# Reading a minibinder interface, one mutation at a time

The starting design is a helical minibinder of 92 residues that sits against the loops and strands of its target, a Knr4/Smi1-like domain-containing protein from Acinetobacter.

Target: MTLLKTHIEFRSDNFPPTSEEKEEWDRQIWGHTLAKYLSEELPKYGLNVSDFINEDWGYLIPLADEKFKGIWVGCNHYQEYENGFWVFIDPCRPIIKKGFFKKIDISEQLTFVADILNEILTSNPEIYAQHWWDEKDMKLIGE

Starting binder: MDEAVRRRLERDFRKYRMYRESVAEVFRELGYGSVDEERLERAARAYVEFVEENPELHEEYRRKRRTPPSEANREFFPYFADFLAEHPEYLN

Predicted structure:
Amino acid sequence: MTLLKTHIEFRSDNFPPTSEEKEEWDRQIWGHTLAKYLSEELPKYGLNVSDFINEDWGYLIPLADEKFKGIWVGCNHYQEYENGFWVFIDPCRPIIKKGFFKKIDISEQLTFVADILNEILTSNPEIYAQHWWDEKDMKLIGE
Amino acid sequence: MDEAVRRRLERDFRKYRMYRESVAEVFRELGYGSVDEERLERAARAYVEFVEENPELHEEYRRKRRTPPSEANREFFPYFADFLAEHPEYLN
């Protein structure tokens, strides 16, 4: 099985920080405008969302449909570039545990979400330099 | 740890949803049922103590939590559960 697409970076000038995020500037973790955008776009492609929520690492967008229970989309400013952003799917692995003895394969759901994110991000002319993270990029997480 | 940093850590722990969800899972694993505001407040104080005792573990968690948070939480919070089991005064 090939590496699942779960993390994508891109650049855009359309998602500036909000005034509230500027007050927390030293965190370099803004993404409210992007999260709002994704929350509005995802349902157009059949991925219903309930809300988007600020976390201390970025923004969490829970998927609302029962088929995607426990799966969510996250986003944040990508500090490599002033107008850089990244979006990811969590969990980012195909097999998850539910309870002590039960494993659930979510690879189909992860692929579906990734394909939709790709369509959203590549169809917008104001978003550019899209790059799905490969194995090498994934090793840099936590640096 | 500086007092301002301790207060910020305690406040953030109580503020953000992923901490609440992780704490709820920890309490379920320890057999204590749901987490109300009073238990969350005590858990937040325990968390500050836990981080002070395990600064390198916490630093590694912070790096991993940026992406992907669920994996980082699943690796990190069992250590906090162990800490709580050893400090039952926070589990009331």
């Amino acid at each position: 099985m090939t590496l699942l697409k779960t993390h994508i970076e891109f650049r855009s000038d359309n998602f500036p920080p909000t005034s509230e995020e500027k007050e927390e500037w030293d965190r370099q973790i803004w993404g409210h405008t992007l999260a709002k955008y994704l929350s509005e776009e995802l349902p157009k492609y059949g991925l219903n969302v309930s809300d988007f929520i600020n976390e201390d690492w970025g923004y969490l967008i829970p998927l609302a449909d029962e088929k995607f229970k426990g799966i969510w989309v996250g986003c944040n400013h990508y500090q490599e570039y002033e107008n850089g952003f990244w979006v990811f799917i969590d969990p980012c692995r195909p097999i998850i545990k539910k309870g002590f003895f039960k494993k659930i394969d979510i690879s189909e759901q992860l692929t579906f979400v990734a394909d939709i994110l790709n369509e959203i991000l590549t169809s917008n002319p104001e978003i550019y330099a899209q790059h799905w993270w490969d194995e090498k990029d994934m090793k840099l997480i936590g640096e | 740890m500086d007092e301002a940093v301790r207060r910020r850590l305690e406040r953030d722990f109580r503020k953000y949803r992923m901490y609440r969800e992780s704490v709820a899972e920890v309490f379920r694993e320890l057999g204590y049922g749901s987490v109300d505001e009073e238990r969350l407040e005590r858990a937040a104080r325990a968390y500050v103590e836990f981080v002070e005792e395990n600064p390198e573990l916490h630093e590694e968690y912070r790096r991993k939590r940026r992406t992907p948070p669920s994996e980082a939480n699943r690796e990190f919070f069992p250590y906090f559960a162990d800490f709580l089991a050893e400090h039952p005064e926070y589990l009331n």

Binder residues 16 to 19 lie along a target loop that includes the acidic E55 and D56. Binder helices 4 and 5 reach from D56 across to the target's W57, F88 and D90, while helix 1 approaches target R27.

All structures and binding effects here are computed, with nothing measured in a laboratory. Each variant is compared with the parent sequence, the best design up to that point.

## Y to N at position 16

What happens when a small amide replaces this loop tyrosine?

Prediction: The mutation is predicted to destabilize the complex severely. Binder Y16 hydrogen-bonds to target R27 and rests on N54, E55 and D56, whereas the variant has no reliable placement. Asparagine is probably too small to cover that loop.

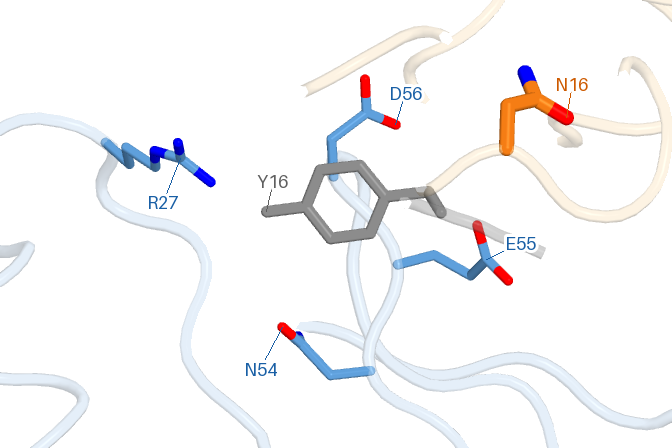
Y (gray) to N (orange) at position 16, laid onto the parent's pose, with target R27, N54, E55 and D56 in blue. Dashes in these pictures mark polar contacts in a single prediction; a bond that most other predictions lack is treated as absent in the text.

## M to D at position 18

How does an acid fare in helix 2?

Prediction: Binding is predicted to stay about level, and the parent sequence keeps methionine. Aspartate gives up packing against target E55, W57, L60 and W72 and brings a like charge near E55. The backbone hydrogen bond to E55 survives, and may matter more than the packing.

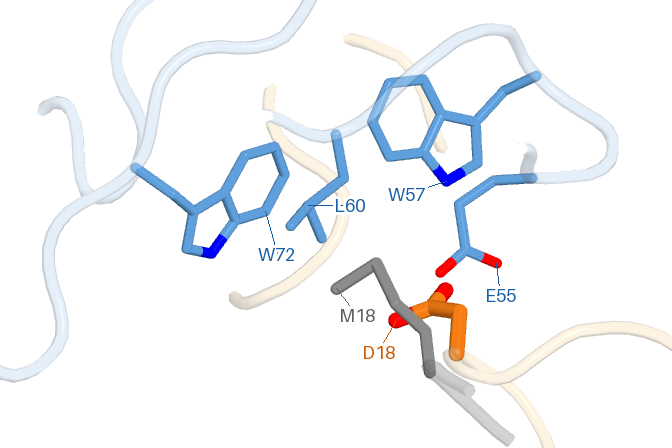
M to D at position 18, with target E55, W57, L60 and W72.

## Y to H at position 16

Can histidine's ring stand in for tyrosine's?

Prediction: Histidine is predicted to diminish binding. No dependable arrangement replaces tyrosine's fit against target N54, E55 and D56. A smaller, more polar ring may cover them poorly, though it costs less than asparagine.

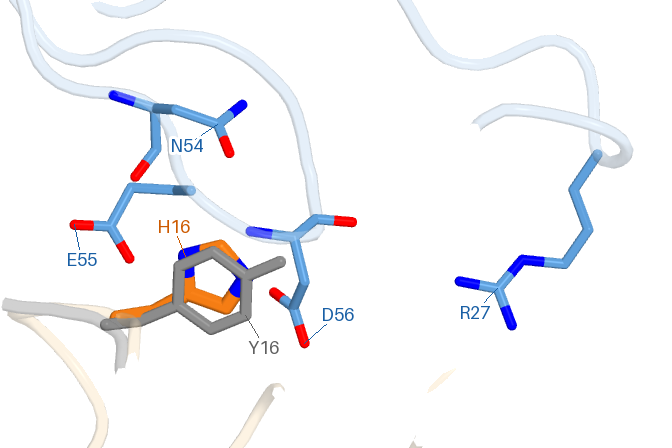
Y to H at position 16, with target R27, N54, E55 and D56.

## R to F at position 65

What if helix 4 trades a charge for an aromatic ring?

Prediction: This trade is predicted to diminish binding sharply. Binder R65 forms a salt bridge with target D56, which phenylalanine cannot do. That loss plausibly explains why the variant's docking becomes uncertain.

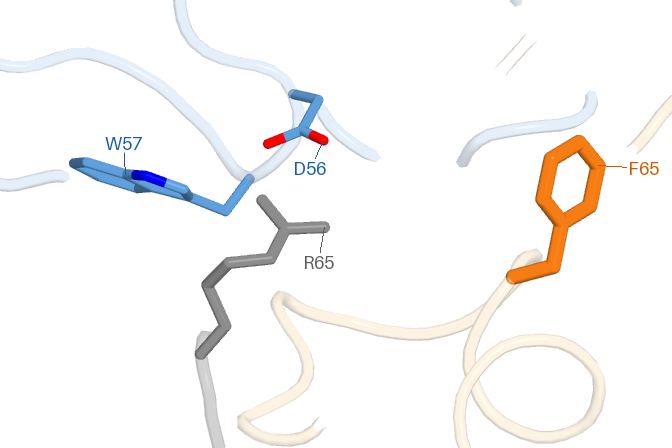
R to F at position 65, laid onto the parent's pose, with target D56 and W57.

## K to L at position 64

And what does leucine do one position earlier?

Prediction: It is predicted to destabilize the complex greatly. Binder K64 only grazes target G142, so its contacts do not explain why the variant cannot be placed reliably.

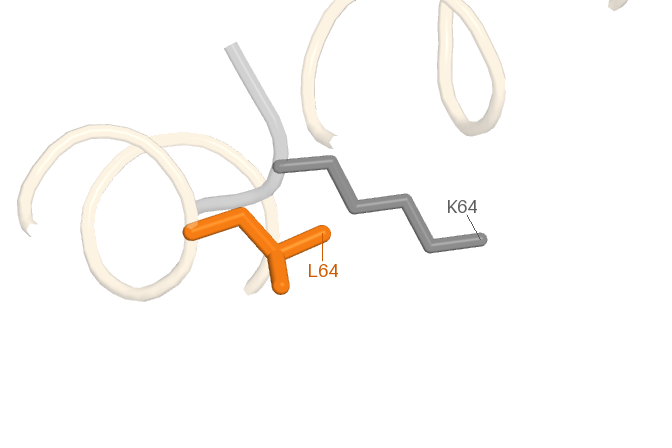
K to L at position 64, with no target residue near enough to be drawn.

## E to M at position 71

Does helix 5 prefer glutamate or methionine here?

Prediction: Methionine is predicted to diminish binding steeply. Binder E71 merely brushes target C92, yet the variant has no clear binding geometry. So faint a contact leaves the cause open.

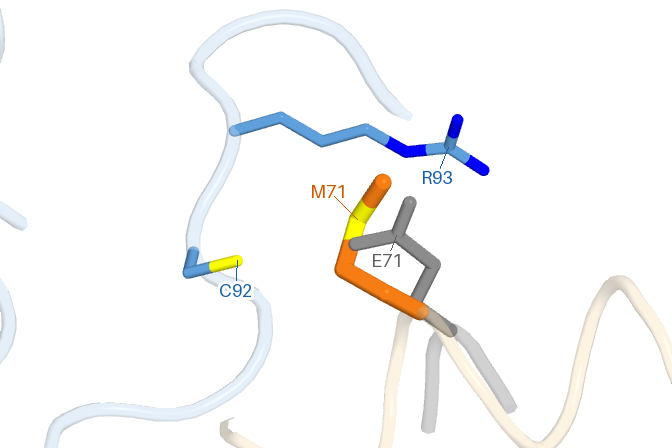
E to M at position 71, laid onto the parent's pose, with target C92 and R93.

## Y to H at position 19

What follows when this helix 2 tyrosine becomes histidine?

Prediction: The change is predicted to destabilize the complex strongly. Binder Y19 hydrogen-bonds to target D56, while the variant's position is unresolved. Histidine can also donate a hydrogen bond, but may lack the reach.

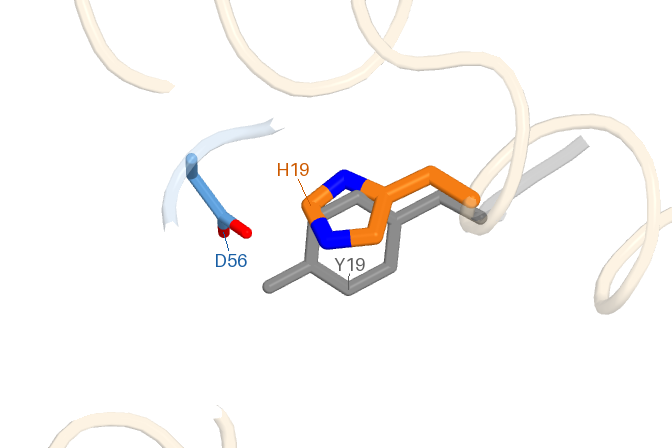
Y to H at position 19, with target D56.

## P to R at position 69

Suppose a long, charged side chain replaces this helix 5 proline: what then?

Prediction: Arginine is predicted to diminish binding drastically. Binder P69 nestles against target W57 and F88, and no convincing fit emerges for the variant. Those aromatic rings probably suit a compact, nonpolar partner.

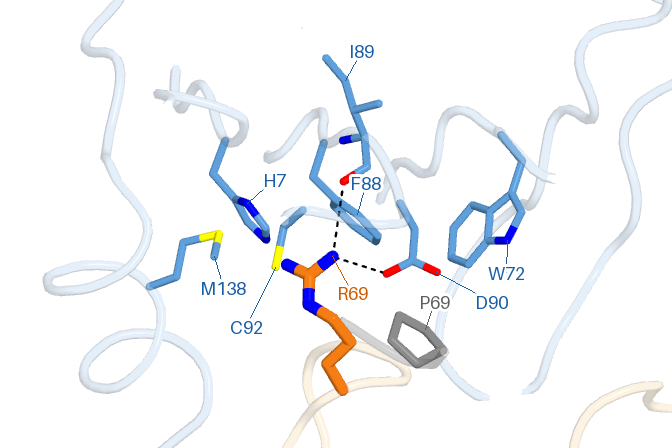
P to R at position 69, with target residues including W72, F88, D90 and C92.

## Y to F at position 16

What does removing just the hydroxyl do?

Prediction: Its removal is predicted to boost binding, and F16 enters the parent sequence. The hydrogen bond to target R27 disappears, while the ring still lies over N54, E55 and D56. This suggests that the six-membered ring supplies the useful contact, and that the hydroxyl's bond may not repay the cost of shedding water.

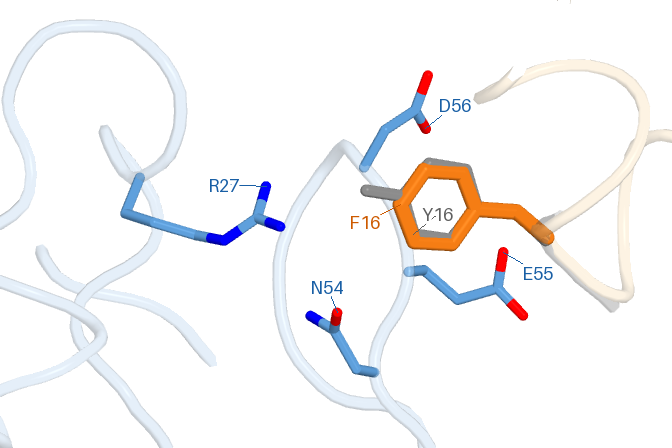
Y to F at position 16, with target R27, N54, E55 and D56.

## M to V at position 18

With F16 in place, how does valine serve in helix 2?

Prediction: Valine is predicted to destabilize the complex badly. Methionine's contacts with target E55, W57, L60 and W72 give way to an uncertain pose. Lost packing alone is an unlikely cause, since aspartate is tolerated. Valine branches next to the backbone and may distort the helix where it meets E55.

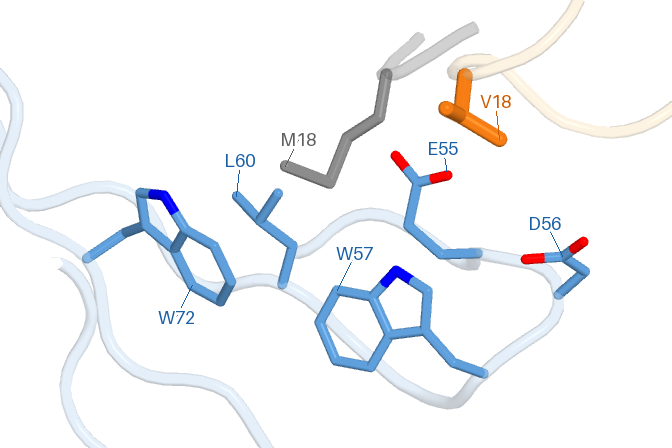
M to V at position 18, with target E55, D56, W57, L60 and W72.

## K to N at position 64

Would a neutral, polar residue suit this spot in helix 4?

Prediction: Asparagine is predicted to diminish binding greatly. Lysine's glancing contact with target G142 again cannot account for the unsettled docking. Both replacements remove a positive charge, which may matter near an acidic target surface.

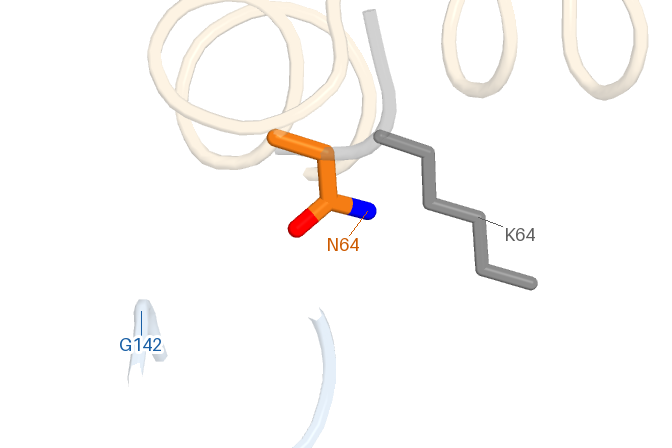
K to N at position 64, with target G142.

## P to Y at position 69

How does an aromatic ring compare with proline?

Prediction: The mutation is predicted to destabilize the complex severely. Tyrosine could in principle stack on target W57 or F88, where proline sits, but the variant finds no trustworthy placement. As with arginine, added bulk or the loss of proline's backbone constraint may be responsible.

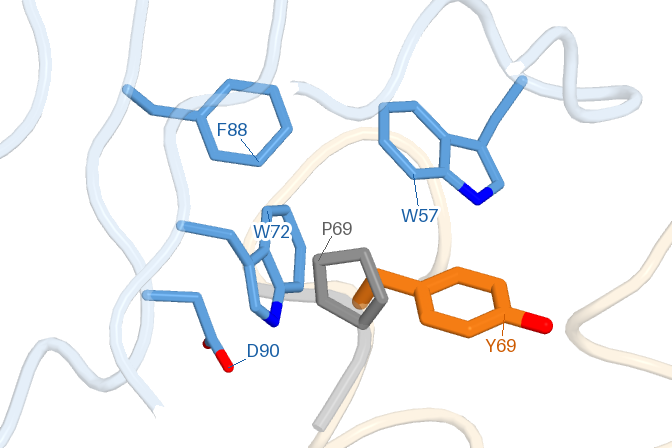
P to Y at position 69, with target W57, W72, F88 and D90.

## F to W at position 16

What about a larger ring in the binder's loop?

Prediction: Tryptophan is predicted to diminish binding sharply. Phenylalanine's seat on target N54, E55 and D56 has no reliable counterpart in this variant. With smaller residues also disfavored, the site appears selective for size and shape.

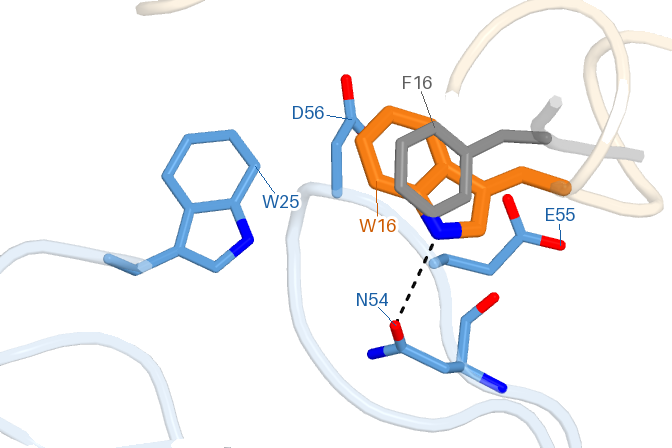
F to W at position 16, with target W25, N54, E55 and D56.

## R to Y at position 66

What does tyrosine do in place of this helix 4 arginine?

Prediction: Predicted stability is essentially unchanged, so R66 stays. Both residues touch target W86 and make a backbone hydrogen bond to H7. Tyrosine adds packing against target W57 and F88, plus hydrogen bonds to N76 and the W57 backbone. Why these additions bring no net gain is unclear.

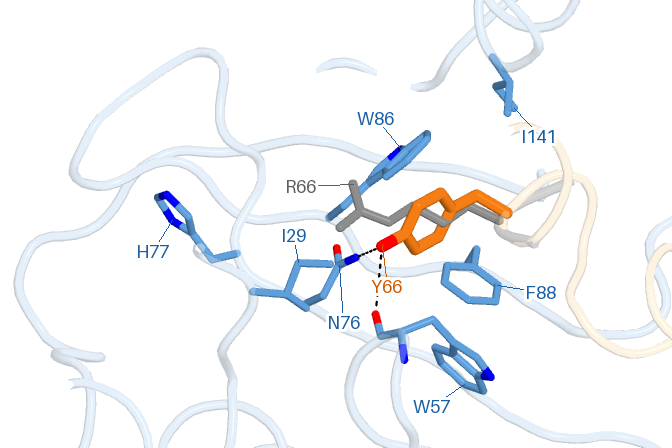
R to Y at position 66, with target residues including W57, N76, W86 and F88.

## R to Y at position 8

How does the same exchange play out in helix 1?

Prediction: Here it is predicted to destabilize the complex strongly. In the current parent sequence, R8 leans on target W25 and forms a salt bridge with D26; tyrosine retains only the W25 contact. Binder S70 also loses its backbone hydrogen bond to target D90. These losses seem to outweigh new packing of binder R65 on target D56 and binder P69 on target W72.

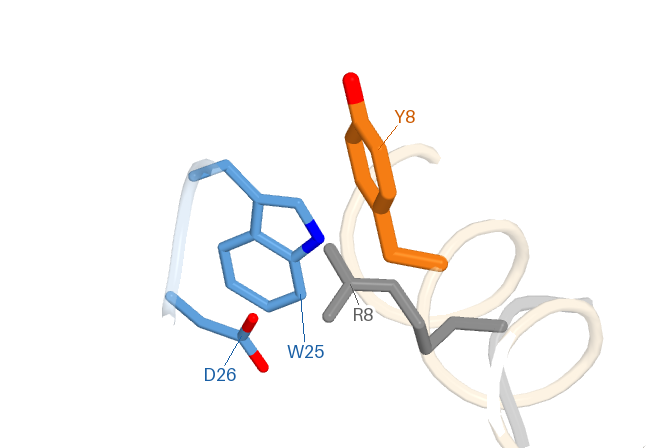
R to Y at position 8, with target W25 and D26.

## R to S at position 17

What comes of shortening this helix 2 side chain?

Prediction: Serine is predicted to diminish binding. It gains a hydrogen bond to target E55 but gives up arginine's packing against I53. Arginine's long carbon stem is probably worth more beside that nonpolar residue.

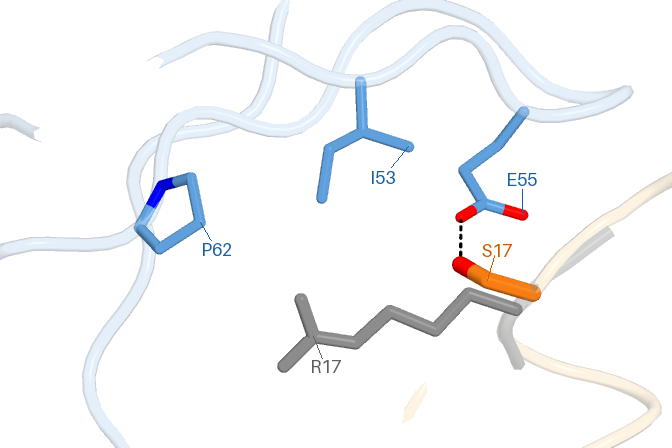
R to S at position 17, with target I53, E55 and P62.

## P to L at position 68

What if the loop proline before helix 5 becomes leucine?

Prediction: This mutation is predicted to stabilize the complex and is carried forward. Proline lies against target F88, D90 and C92, whereas leucine reaches the nonpolar M138 and I141. Binder R17, R66 and T67 gain backbone hydrogen bonds to target E55, N76 and H7 respectively, although binder S70 loses its backbone bond to D90. A more flexible loop may let the binder settle more snugly.

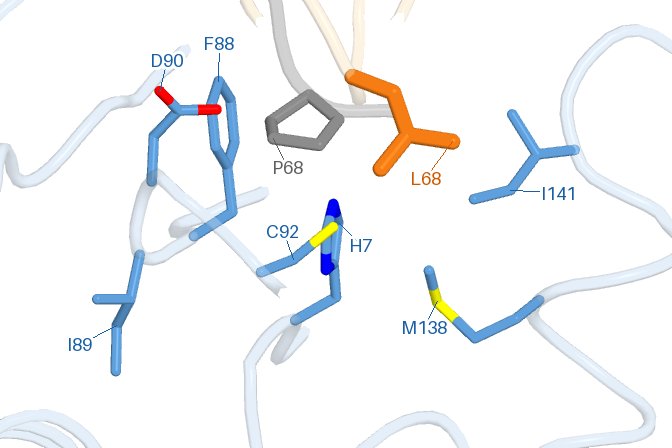
P to L at position 68, with target residues including F88, D90, C92, M138 and I141.

## T to L at position 67

How does another leucine fare next door, in helix 4?

Prediction: It is predicted to boost binding, and L67 joins the parent sequence. Leucine preserves threonine's backbone hydrogen bond to target H7 and its contacts with W86 and I141, while extending to F88. Binder R63 also gains a hydrogen bond to the backbone of target G142. The larger nonpolar side chain likely fills this hydrophobic patch better.

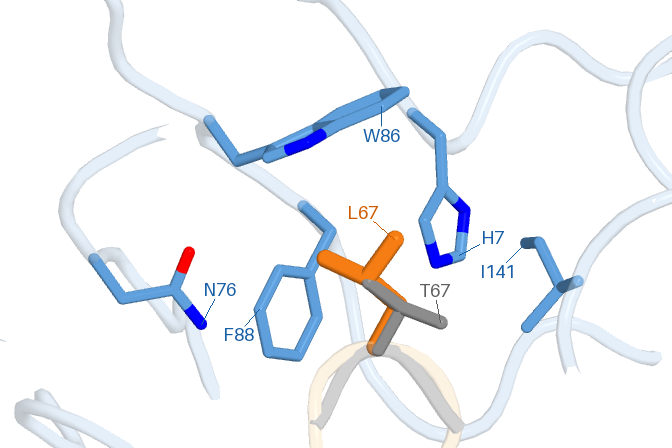
T to L at position 67, with target H7, N76, W86, F88 and I141.

## Y to L at position 19

And what does leucine do in helix 2?

Prediction: The variant is predicted to diminish binding greatly. Tyrosine both hydrogen-bonds to and rests against target D56, while leucine scarcely reaches E55. Binder M18 loses contact with target L60, though binder S70 gains one with P91. Together with the histidine variant, this suggests a need for a long ring with a polar tip.

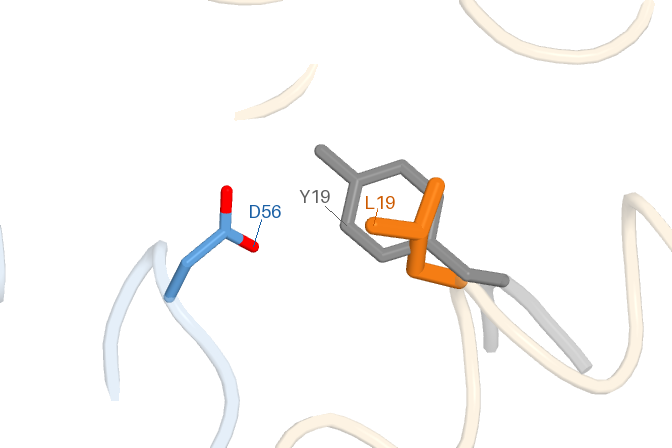
Y to L at position 19, with target D56.

## The resulting design

The best design combines Y to F at position 16, T to L at position 67 and P to L at position 68. Together they are predicted to stabilize the complex greatly relative to the start, and the interface is modelled with confidence.

Final binder: MDEAVRRRLERDFRKFRMYRESVAEVFRELGYGSVDEERLERAARAYVEFVEENPELHEEYRRKRRLLPSEANREFFPYFADFLAEHPEYLN

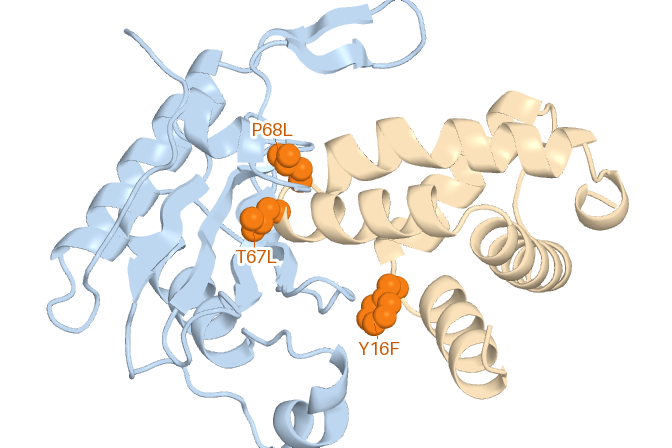
The whole final complex, with the target pale blue, the binder pale orange and the side chains that differ from the start as orange spheres.

## What does this target want from a binder?

Along the target's acidic loop, the predictions favor phenylalanine at binder position 16, with Y19 and R65 as polar partners for target D56. Binder R17 supplies a long side chain against target I53, and R8 a positive charge for target D26. Position 18 bonds to target E55 through its backbone and accepts methionine or aspartate, but not valine.

Around target W57, W86, F88 and I141, the predictions favor nonpolar side chains: leucines at binder positions 67 and 68, followed by a compact proline at 69.

They argue against resizing the ring at 16, shortening 17 or 19, enlarging 69, or removing the charges at 8 and 65. They also favor keeping binder K64 and E71, whose starting contacts look slight; E71 forms a salt bridge with target R93 in the final model.